# Sequence variants of a minibinder against RPRD1B

The target is Regulation of nuclear pre-mRNA domain containing 1B (RPRD1B).

Target sequence: MSSFSESALERKLSELSNSQQSVQTLSLWLIHHRKHAGPIVVVWHRELRKAKSSRKLTFLYLANDVIQNSKKKGPEFTKEFESVLVDAFSHVAREADEGCKKPLERLLNIWQERSVYGGEFIQQLKLSMEDSNSPQPKGRSRLSSQRDQSIRAAWPTQRRDGA

Starting binder sequence: MTIVERFMDIGARIGLGQLEGVEEKIDALLADLKPMSDEKQKKVFQRMQNALVEYIYSHESDDEESEDSLIAYGIIELAEIVIDFLEKNPN

Modelled complex:
């Protein structure tokens, strides 16, 4: 019902679709349960690793929505996700559908621009994706493609109150 | 009542366990959404979510059993029902 349980979260994650509306709705539920951020992140990480390749990127979009929209309520999600994000990014870069690397790079650029995480941690996340399996040579430091990645990070595209 | 106001009212009833007549109200809400274009459904749902976010932000509570928290959970549950319906019944 309204109280938190790990089984309720598992069910909601299994029903999560890749739509912005589905992600935003579950994000609101998670943020409203932010006292349970530790168990939430543990279940999220476990279910991410079990999820079909085609769904893994959506789990990271959910994490992004929760992290960014919970910041003004407190640091709980930012802190708890930090402990698993290196593994999560490495895992998704290796195990998800082709083409997940560009969306992940765009997400990290937005986190850097918005100071969601410090630059050292962002660099660690970027390196974890390249160590797993990079289909392209590591880019030139010119960073041109990195600067053009704002389209995916428009997700969520609107700045909502309550973030 | 506007459709967003009905959404908030129905969700509050769910959260408070005031379930008499709620199924009919949910059915009526969904029936009003169903004939809208996909684009309009998306806009209306975004307004519903904006109202929900405003409610949560304005009524913050550390007590998960507080009336405000129960209302918020009920509205979130209704939002899940609505988005599930719209995604399974595209126009």
């Amino acid at each position: 019902m309204s109280s938190f349980s790990e089984s309720a979260l598992e069910r909601k994650l299994s029903e999560l679709s890749n739509s912005q509306q589905s992600v935003q709705t579950l994000s609101l539920w998670l943020i409203h349960h932010r006292k349970h951020a530790g168990p939430i992140v543990v279940v999220w990480h476990r279910e991410l690793r079990k999820a079909k390749s085609s769904r893994k990127l959506t789990f990271l979009y959910l994490a992004n929505d929760v992290i960014q929209n919970s910041k003004k309520k407190g640091p709980e999600f930012t802190k708890e996700f930090e402990s698993v994000l290196v593994d999560a990014f490495s895992h998704v870069a290796r195990e998800a559908d082709e083409g997940c690397k560009k969306p992940l790079e765009r997400l990290l650029n937005i986190w850097q621009e918005r100071s969601v995480y410090g630059g050292e941690f962002i660099q660690q996340l970027k390196l974890s994706m390249e160590d797993s399996n990079s289909p392209q040579p590591k880019g030139r430091s010119r960073l041109s493609s990195q600067r053009d990645q704002s389209i995916r990070a428009a997700w969520p595209t609107q700045r909502r109150d309550g973030a | 009542m506007t459709i967003v106001e009905r959404f908030m009212d129905i969700g509050a009833r769910i959260g408070l366990g005031q379930l008499e007549g709620v199924e009919e109200k949910i059915d009526a809400l969904l029936a009003d959404l169903k004939p809208m274009s996909d684009e309009k459904q998306k806009k209306v749902f975004q307004r519903m979510q904006n109202a929900l976010v405003e409610y949560i932000y304005s009524h913050e509570s550390d007590d998960e059993e507080s009336e405000d928290s129960l209302i918020a959970y009920g509205i979130i549950e209704l939002a899940e029902i609505v988005i599930d319906f719209l995604e399974k019944n595209p126009n």

All structures and changes in binding are computational predictions, not measurements.

## 1. H59I and I83L

Against the target, the H59I/I83L variant is predicted to perform far better than the starting sequence. On binder helix 4, I83 reaches only target Q21, whereas L83 also lies against S22 and T25. Leucine branches farther from the backbone, which may fit this helical surface better. In a binder loop, H59 has no lasting partner, while I59 forms a backbone hydrogen bond to target K73. Either edit could account for the gain, and the variant becomes the parent sequence for further edits.

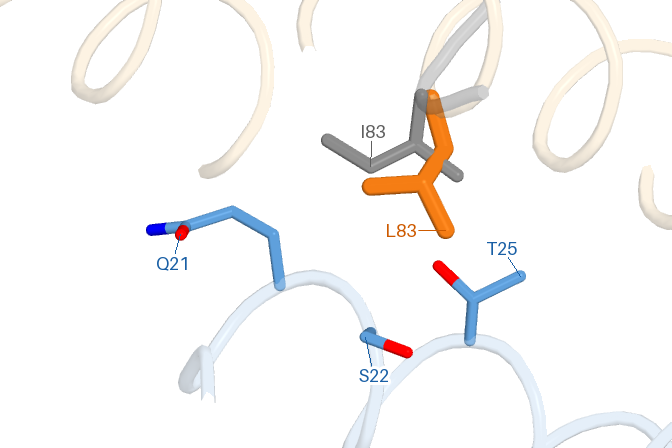
I83L beside target Q21, S22 and T25, with the old side chain gray, the new one orange and target residues blue. The close-ups each come from a single predicted structure, whose polar contacts are dashed; the text follows the consensus of the predictions, so the two can differ.

## 2. F45H and D62Y

Introducing F45H and D62Y into the binder greatly decreases its predicted affinity. On helix 3, H45 still rests on target Q21, but offers a smaller, more polar ring. In the loop, D62 has a salt bridge to target R34 and a backbone hydrogen bond to K35. Y62 trades these for packing against R34 and hydrogen bonds to target R34 and E76, probably a poor substitute for a negative charge beside a basic loop. Neither edit is kept.

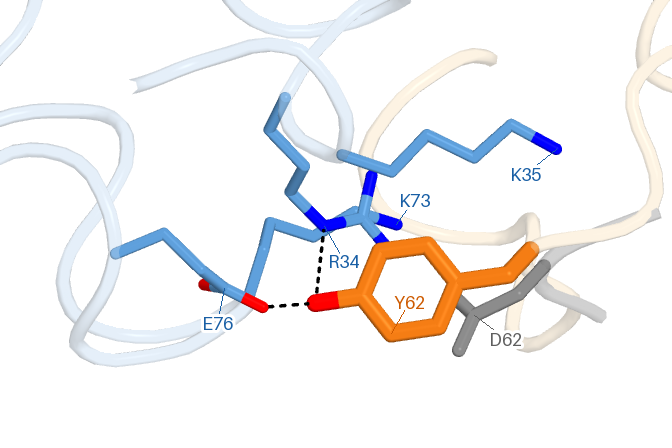
D62Y with target R34, K35, K73 and E76.

## 3. L83Q and E87H

Under L83Q and E87H, the modelled interface becomes much weaker. Binder Q83 touches target S22 and hydrogen-bonds to T25, but gives up leucine's packing against Q21 and T25. A turn farther along helix 4, H87 loses the hydrogen bond from E87 to target S17. The new polar contact apparently cannot repay these losses, and the parent sequence stands.

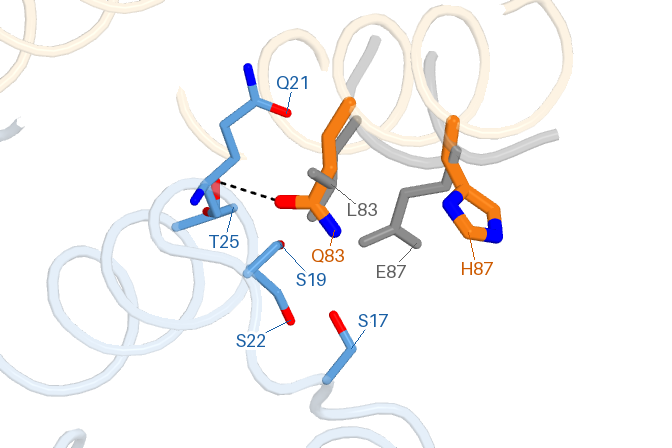
L83Q and E87H near target S17, Q21, S22 and T25.

## 4. D62Y and I76L

Given D62Y and I76L, the variant is expected to fall far short of the parent sequence in binding. Binder Y62 merely grazes target K35, with neither the R34 salt bridge nor the backbone bond. On helix 4, L76 retains target W29 and H32 and adds L28, although binder I56 loses L28. A second large drop with D62Y suggests that the aspartate matters, without clearing I76L. Both edits are discarded.

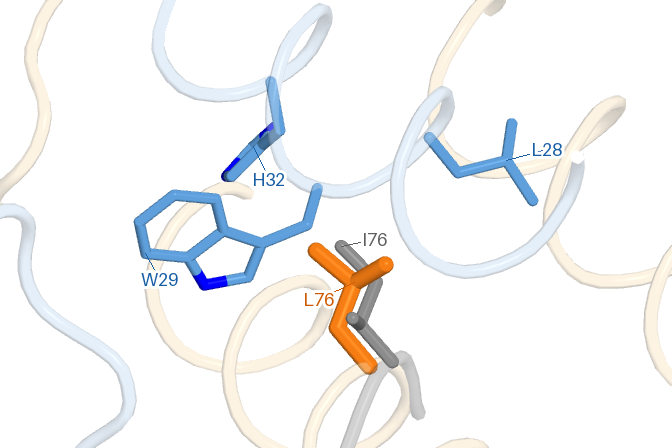
I76L with target L28, W29 and H32.

## 5. Y57N and Y73S

If Y57N and Y73S are tested together, they are predicted to come out ahead of the parent sequence. On helix 3, binder Y57 hydrogen-bonds to the backbone of target N69 and lies against K72 and K73, whereas N57 only brushes this area. On helix 4, binder Y73 covers target M1, S2, H32 and H33, of which S73 keeps H32. These reduced contacts do not explain the gain, though a bulky ring may be awkward to accommodate at either site. Both edits join the parent sequence.

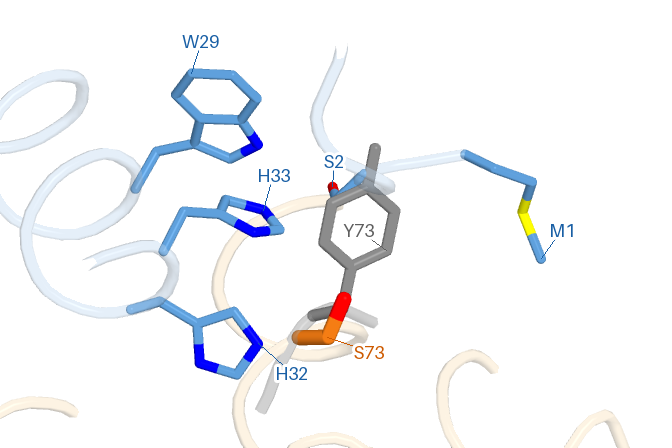
Y73S with target M1, S2, W29, H32 and H33.

## 6. F45V and E77A

The model suggests that F45V with E77A leaves affinity much lower than before. Binder V45 still meets target Q21, but presumably covers it less well than a flat aromatic ring. On helix 4, A77 loses the glutamate's contact with target M1. Binder L83 also releases target S22, and E87 releases S17, so the cost may be spread across the interface. The parent sequence is retained.

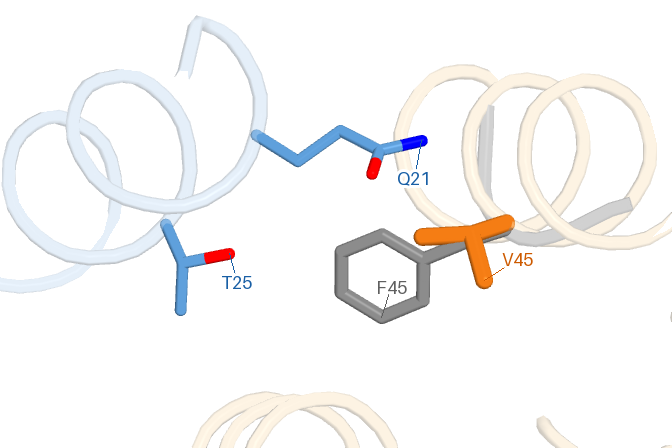
F45V beside target Q21 and T25.

## 7. F45R and V53I

The F45R/V53I variant is predicted to perform worse against the target than the parent sequence. Binder R45 stays against target Q21, but replaces a rigid nonpolar ring with a flexible charged chain, a plausible source of the loss. Farther along helix 3, I53 keeps target L28 and exchanges R159 for I31. The effects cannot be separated, and neither edit is carried forward.

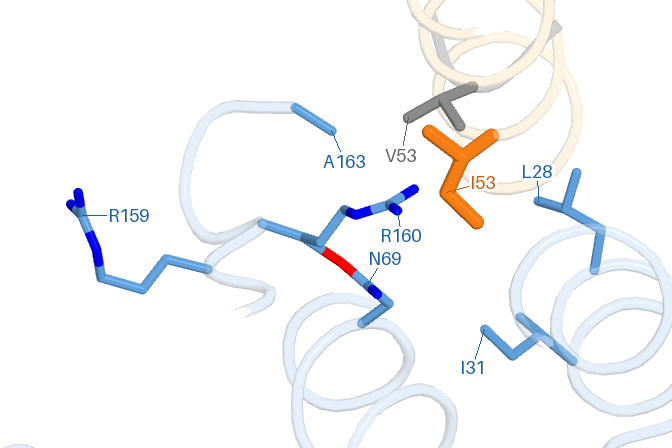
V53I with target L28, I31, N69 and R159.

## 8. S73Y and L83I

Introducing S73Y and L83I, both returns to starting residues, decreases computed affinity. Binder Y73 lies against target W29, H32 and H33 and hydrogen-bonds to H33, but neighbouring binder I76 loses H32. Binder I83 retreats from target S22 and T25 to Q21 alone. The result agrees with variants 1 and 5, and suggests that extra contacts need not improve overall fit. The parent sequence keeps S73 and L83.

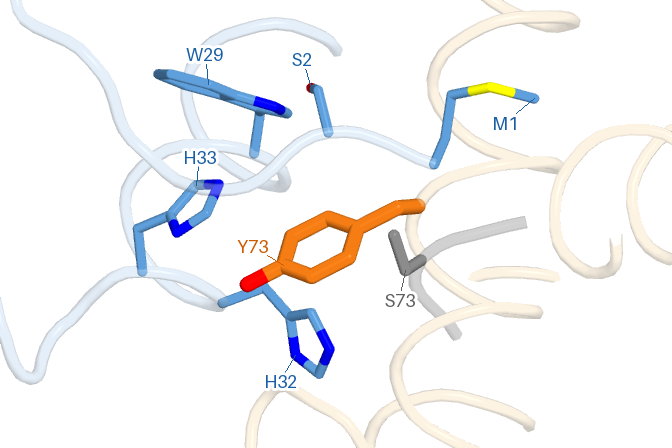
S73Y near target W29, H32 and H33.

## 9. K42Y and E77N

Under K42Y and E77N, the interface is predicted to become weaker. On helix 3, Y42 settles against target Q21, which K42 only skims. On helix 4, N77 all but loses target M1. Each edit also removes a charge, but the small contact changes offer no clear explanation. Both are set aside.

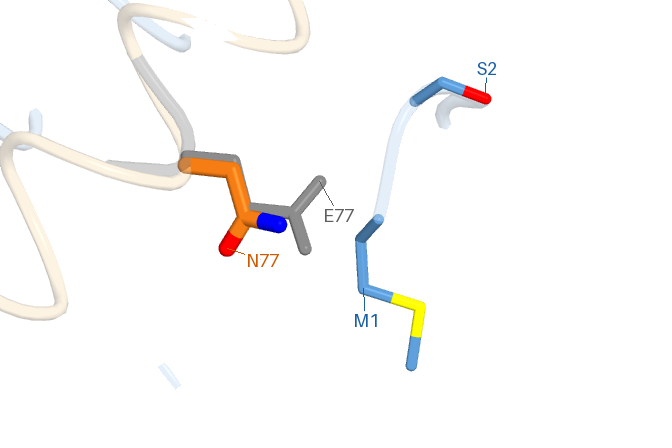
E77N beside target M1 and S2.

## 10. E64K and E87H

Given E64K and E87H, the variant is expected to bind less well than the parent sequence. Binder loop residue E64 rests against target K35, while K64 instead hydrogen-bonds to the backbone of H32, and binder D62 loses its backbone bond to K35. A positive charge is plausibly unwelcome near target R34 and K35. Binder H87 again lacks the bond to target S17, which may also contribute. The parent sequence is unchanged.

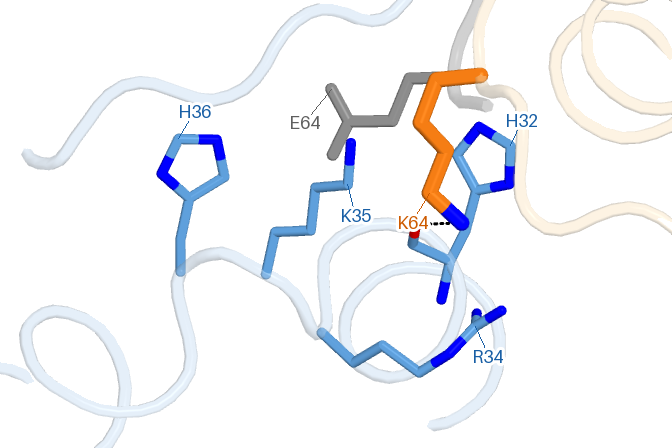
E64K with target H32, R34, K35 and H36.

## 11. S69N and E80Y

If tested, S69N with E80Y is predicted to come out about level with the parent sequence. Binder position 69 on helix 4 hardly engages target H32 as either serine or asparagine. Binder Y80 gives up the salt bridge to target K12, but lies along K12 and T25 and hydrogen-bonds to the backbone of L26. These contacts may offset the lost charge pair. Neither edit is adopted.

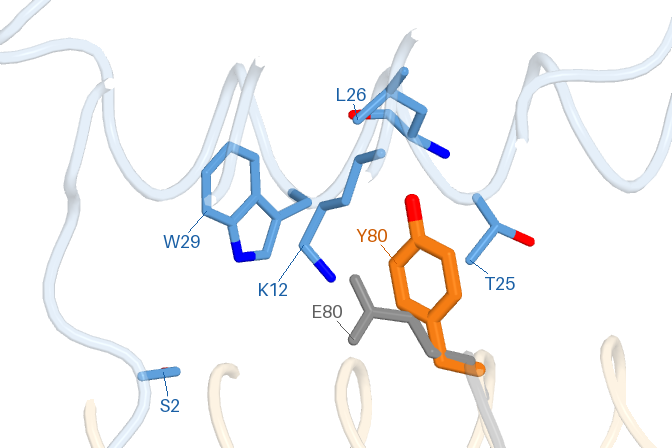
E80Y with target K12, T25, L26 and W29.

## 12. E64H and L83Y

The model suggests that E64H and L83Y leave affinity far lower than before. Binder H64 exchanges contact with target K35 for a hydrogen bond to the H32 backbone. Binder Y83 keeps target Q21 and S22, loses T25, and bonds to S17, which binder E87 no longer does. Tyrosine may be too large for the site that leucine occupies, although the loop also loses a negative charge. The parent sequence stands.

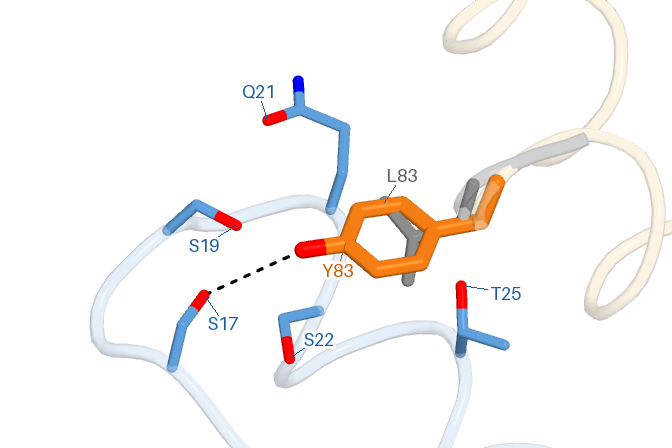
L83Y near target S17, Q21, S22 and T25.

## 13. V53L and I56V

Against the target, the V53L/I56V variant is predicted to perform better than the parent sequence. These positions lie about a turn apart on helix 3. Binder L53 keeps target L28 and reaches N69 in place of R159. Binder V56 nestles against target I31 and H32, where I56 supplied a backbone hydrogen bond to K73. Binder Q49 and N57 also gain hydrogen bonds to the backbones of target Q21 and N69, respectively. Enlarging one nonpolar side chain while trimming its neighbour may seat the helix better. Both edits enter the parent sequence.

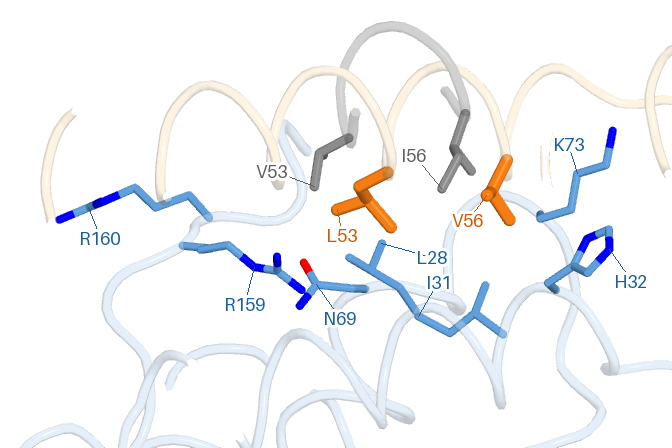
V53L and I56V with target L28, I31, H32, N69 and K73.

## 14. N57Q and E60G

Introducing N57Q and E60G leaves predicted affinity essentially unchanged. Binder Q57 preserves the hydrogen bond to the target N69 backbone, and trades a backbone bond to K73 for contact with K72, so either amide seems to serve. Binder loop position 60 stays at the fringe of target K73 with or without a side chain. The edits are not retained.

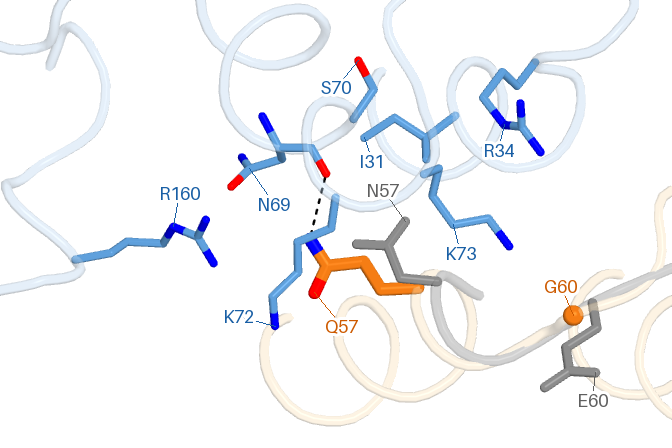
N57Q and E60G near target N69, K72 and K73.

## 15. E60N and E77K

Under E60N and E77K, the modelled interface becomes neither appreciably stronger nor weaker. Binder N60, like E60, only brushes target K73. Binder E77 scarcely reaches target M1 in this parent sequence, and K77 has no stable partner. Both positions appear peripheral, which would explain why even a charge reversal is tolerated. The parent sequence stays as it is.

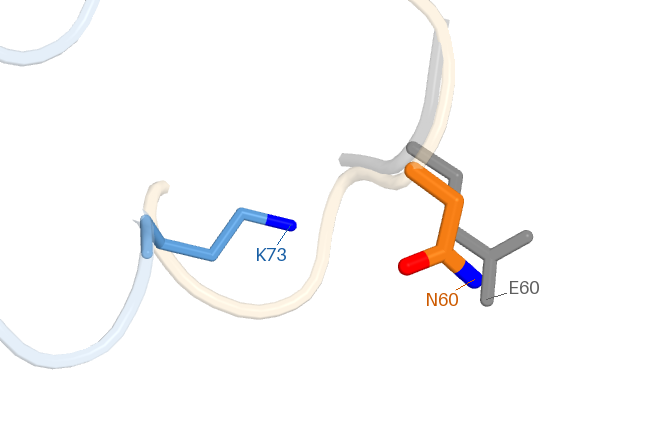
E60N beside target K73.

## The resulting design and what the predictions favor

The best design is variant 13, which carries V53L, I56V, Y57N, H59I, Y73S and I83L. Its interface is modelled with confidence, and it is predicted to bind far better than the starting sequence.

Final binder sequence: MTIVERFMDIGARIGLGQLEGVEEKIDALLADLKPMSDEKQKKVFQRMQNALLEYVNSIESDDEESEDSLIASGIIELAEIVLDFLEKNPN

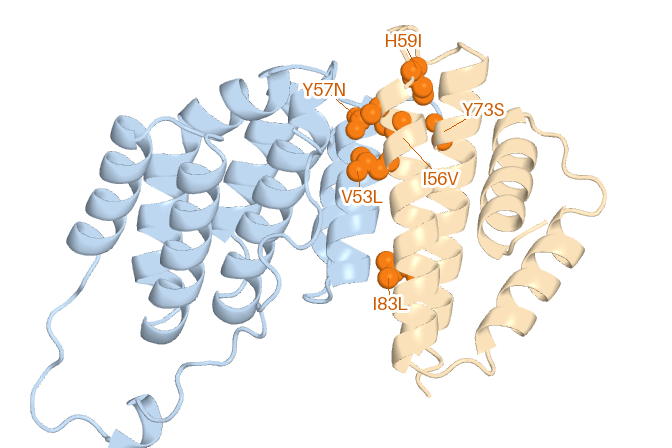
The final complex, with the target pale blue, the binder pale orange and side chains that differ from the start as orange spheres.

The predictions favor moderately sized aliphatic side chains along binder helices 3 and 4. L52, L53, V56 and I76 cover the target patch of L28, W29, I31 and H32, while L83 spans target Q21, S22 and T25. Phenylalanine is preferred at binder position 45, against target Q21. An amide at 57 together with serine at 73 is favored over a pair of tyrosines.

Around this core, the predictions favor an acidic binder loop, with D62 and E64 facing target R34, K35 and H36. Binder Q49 hydrogen-bonds to target T25, E87 to S17, and the I59 backbone to K73. Binder E80 pairs with target K12, though tyrosine appears acceptable there, and positions 60 and 69 tolerate the substitutions tried. Position 77 accepts lysine in the final design.

The predictions disfavor variants that replace binder F45, remove the acids at 62, 64 or 87, or put isoleucine, glutamine or tyrosine at 83. Because every variant pairs two edits, these single-position preferences remain inferences, best supported where they recur with different partners.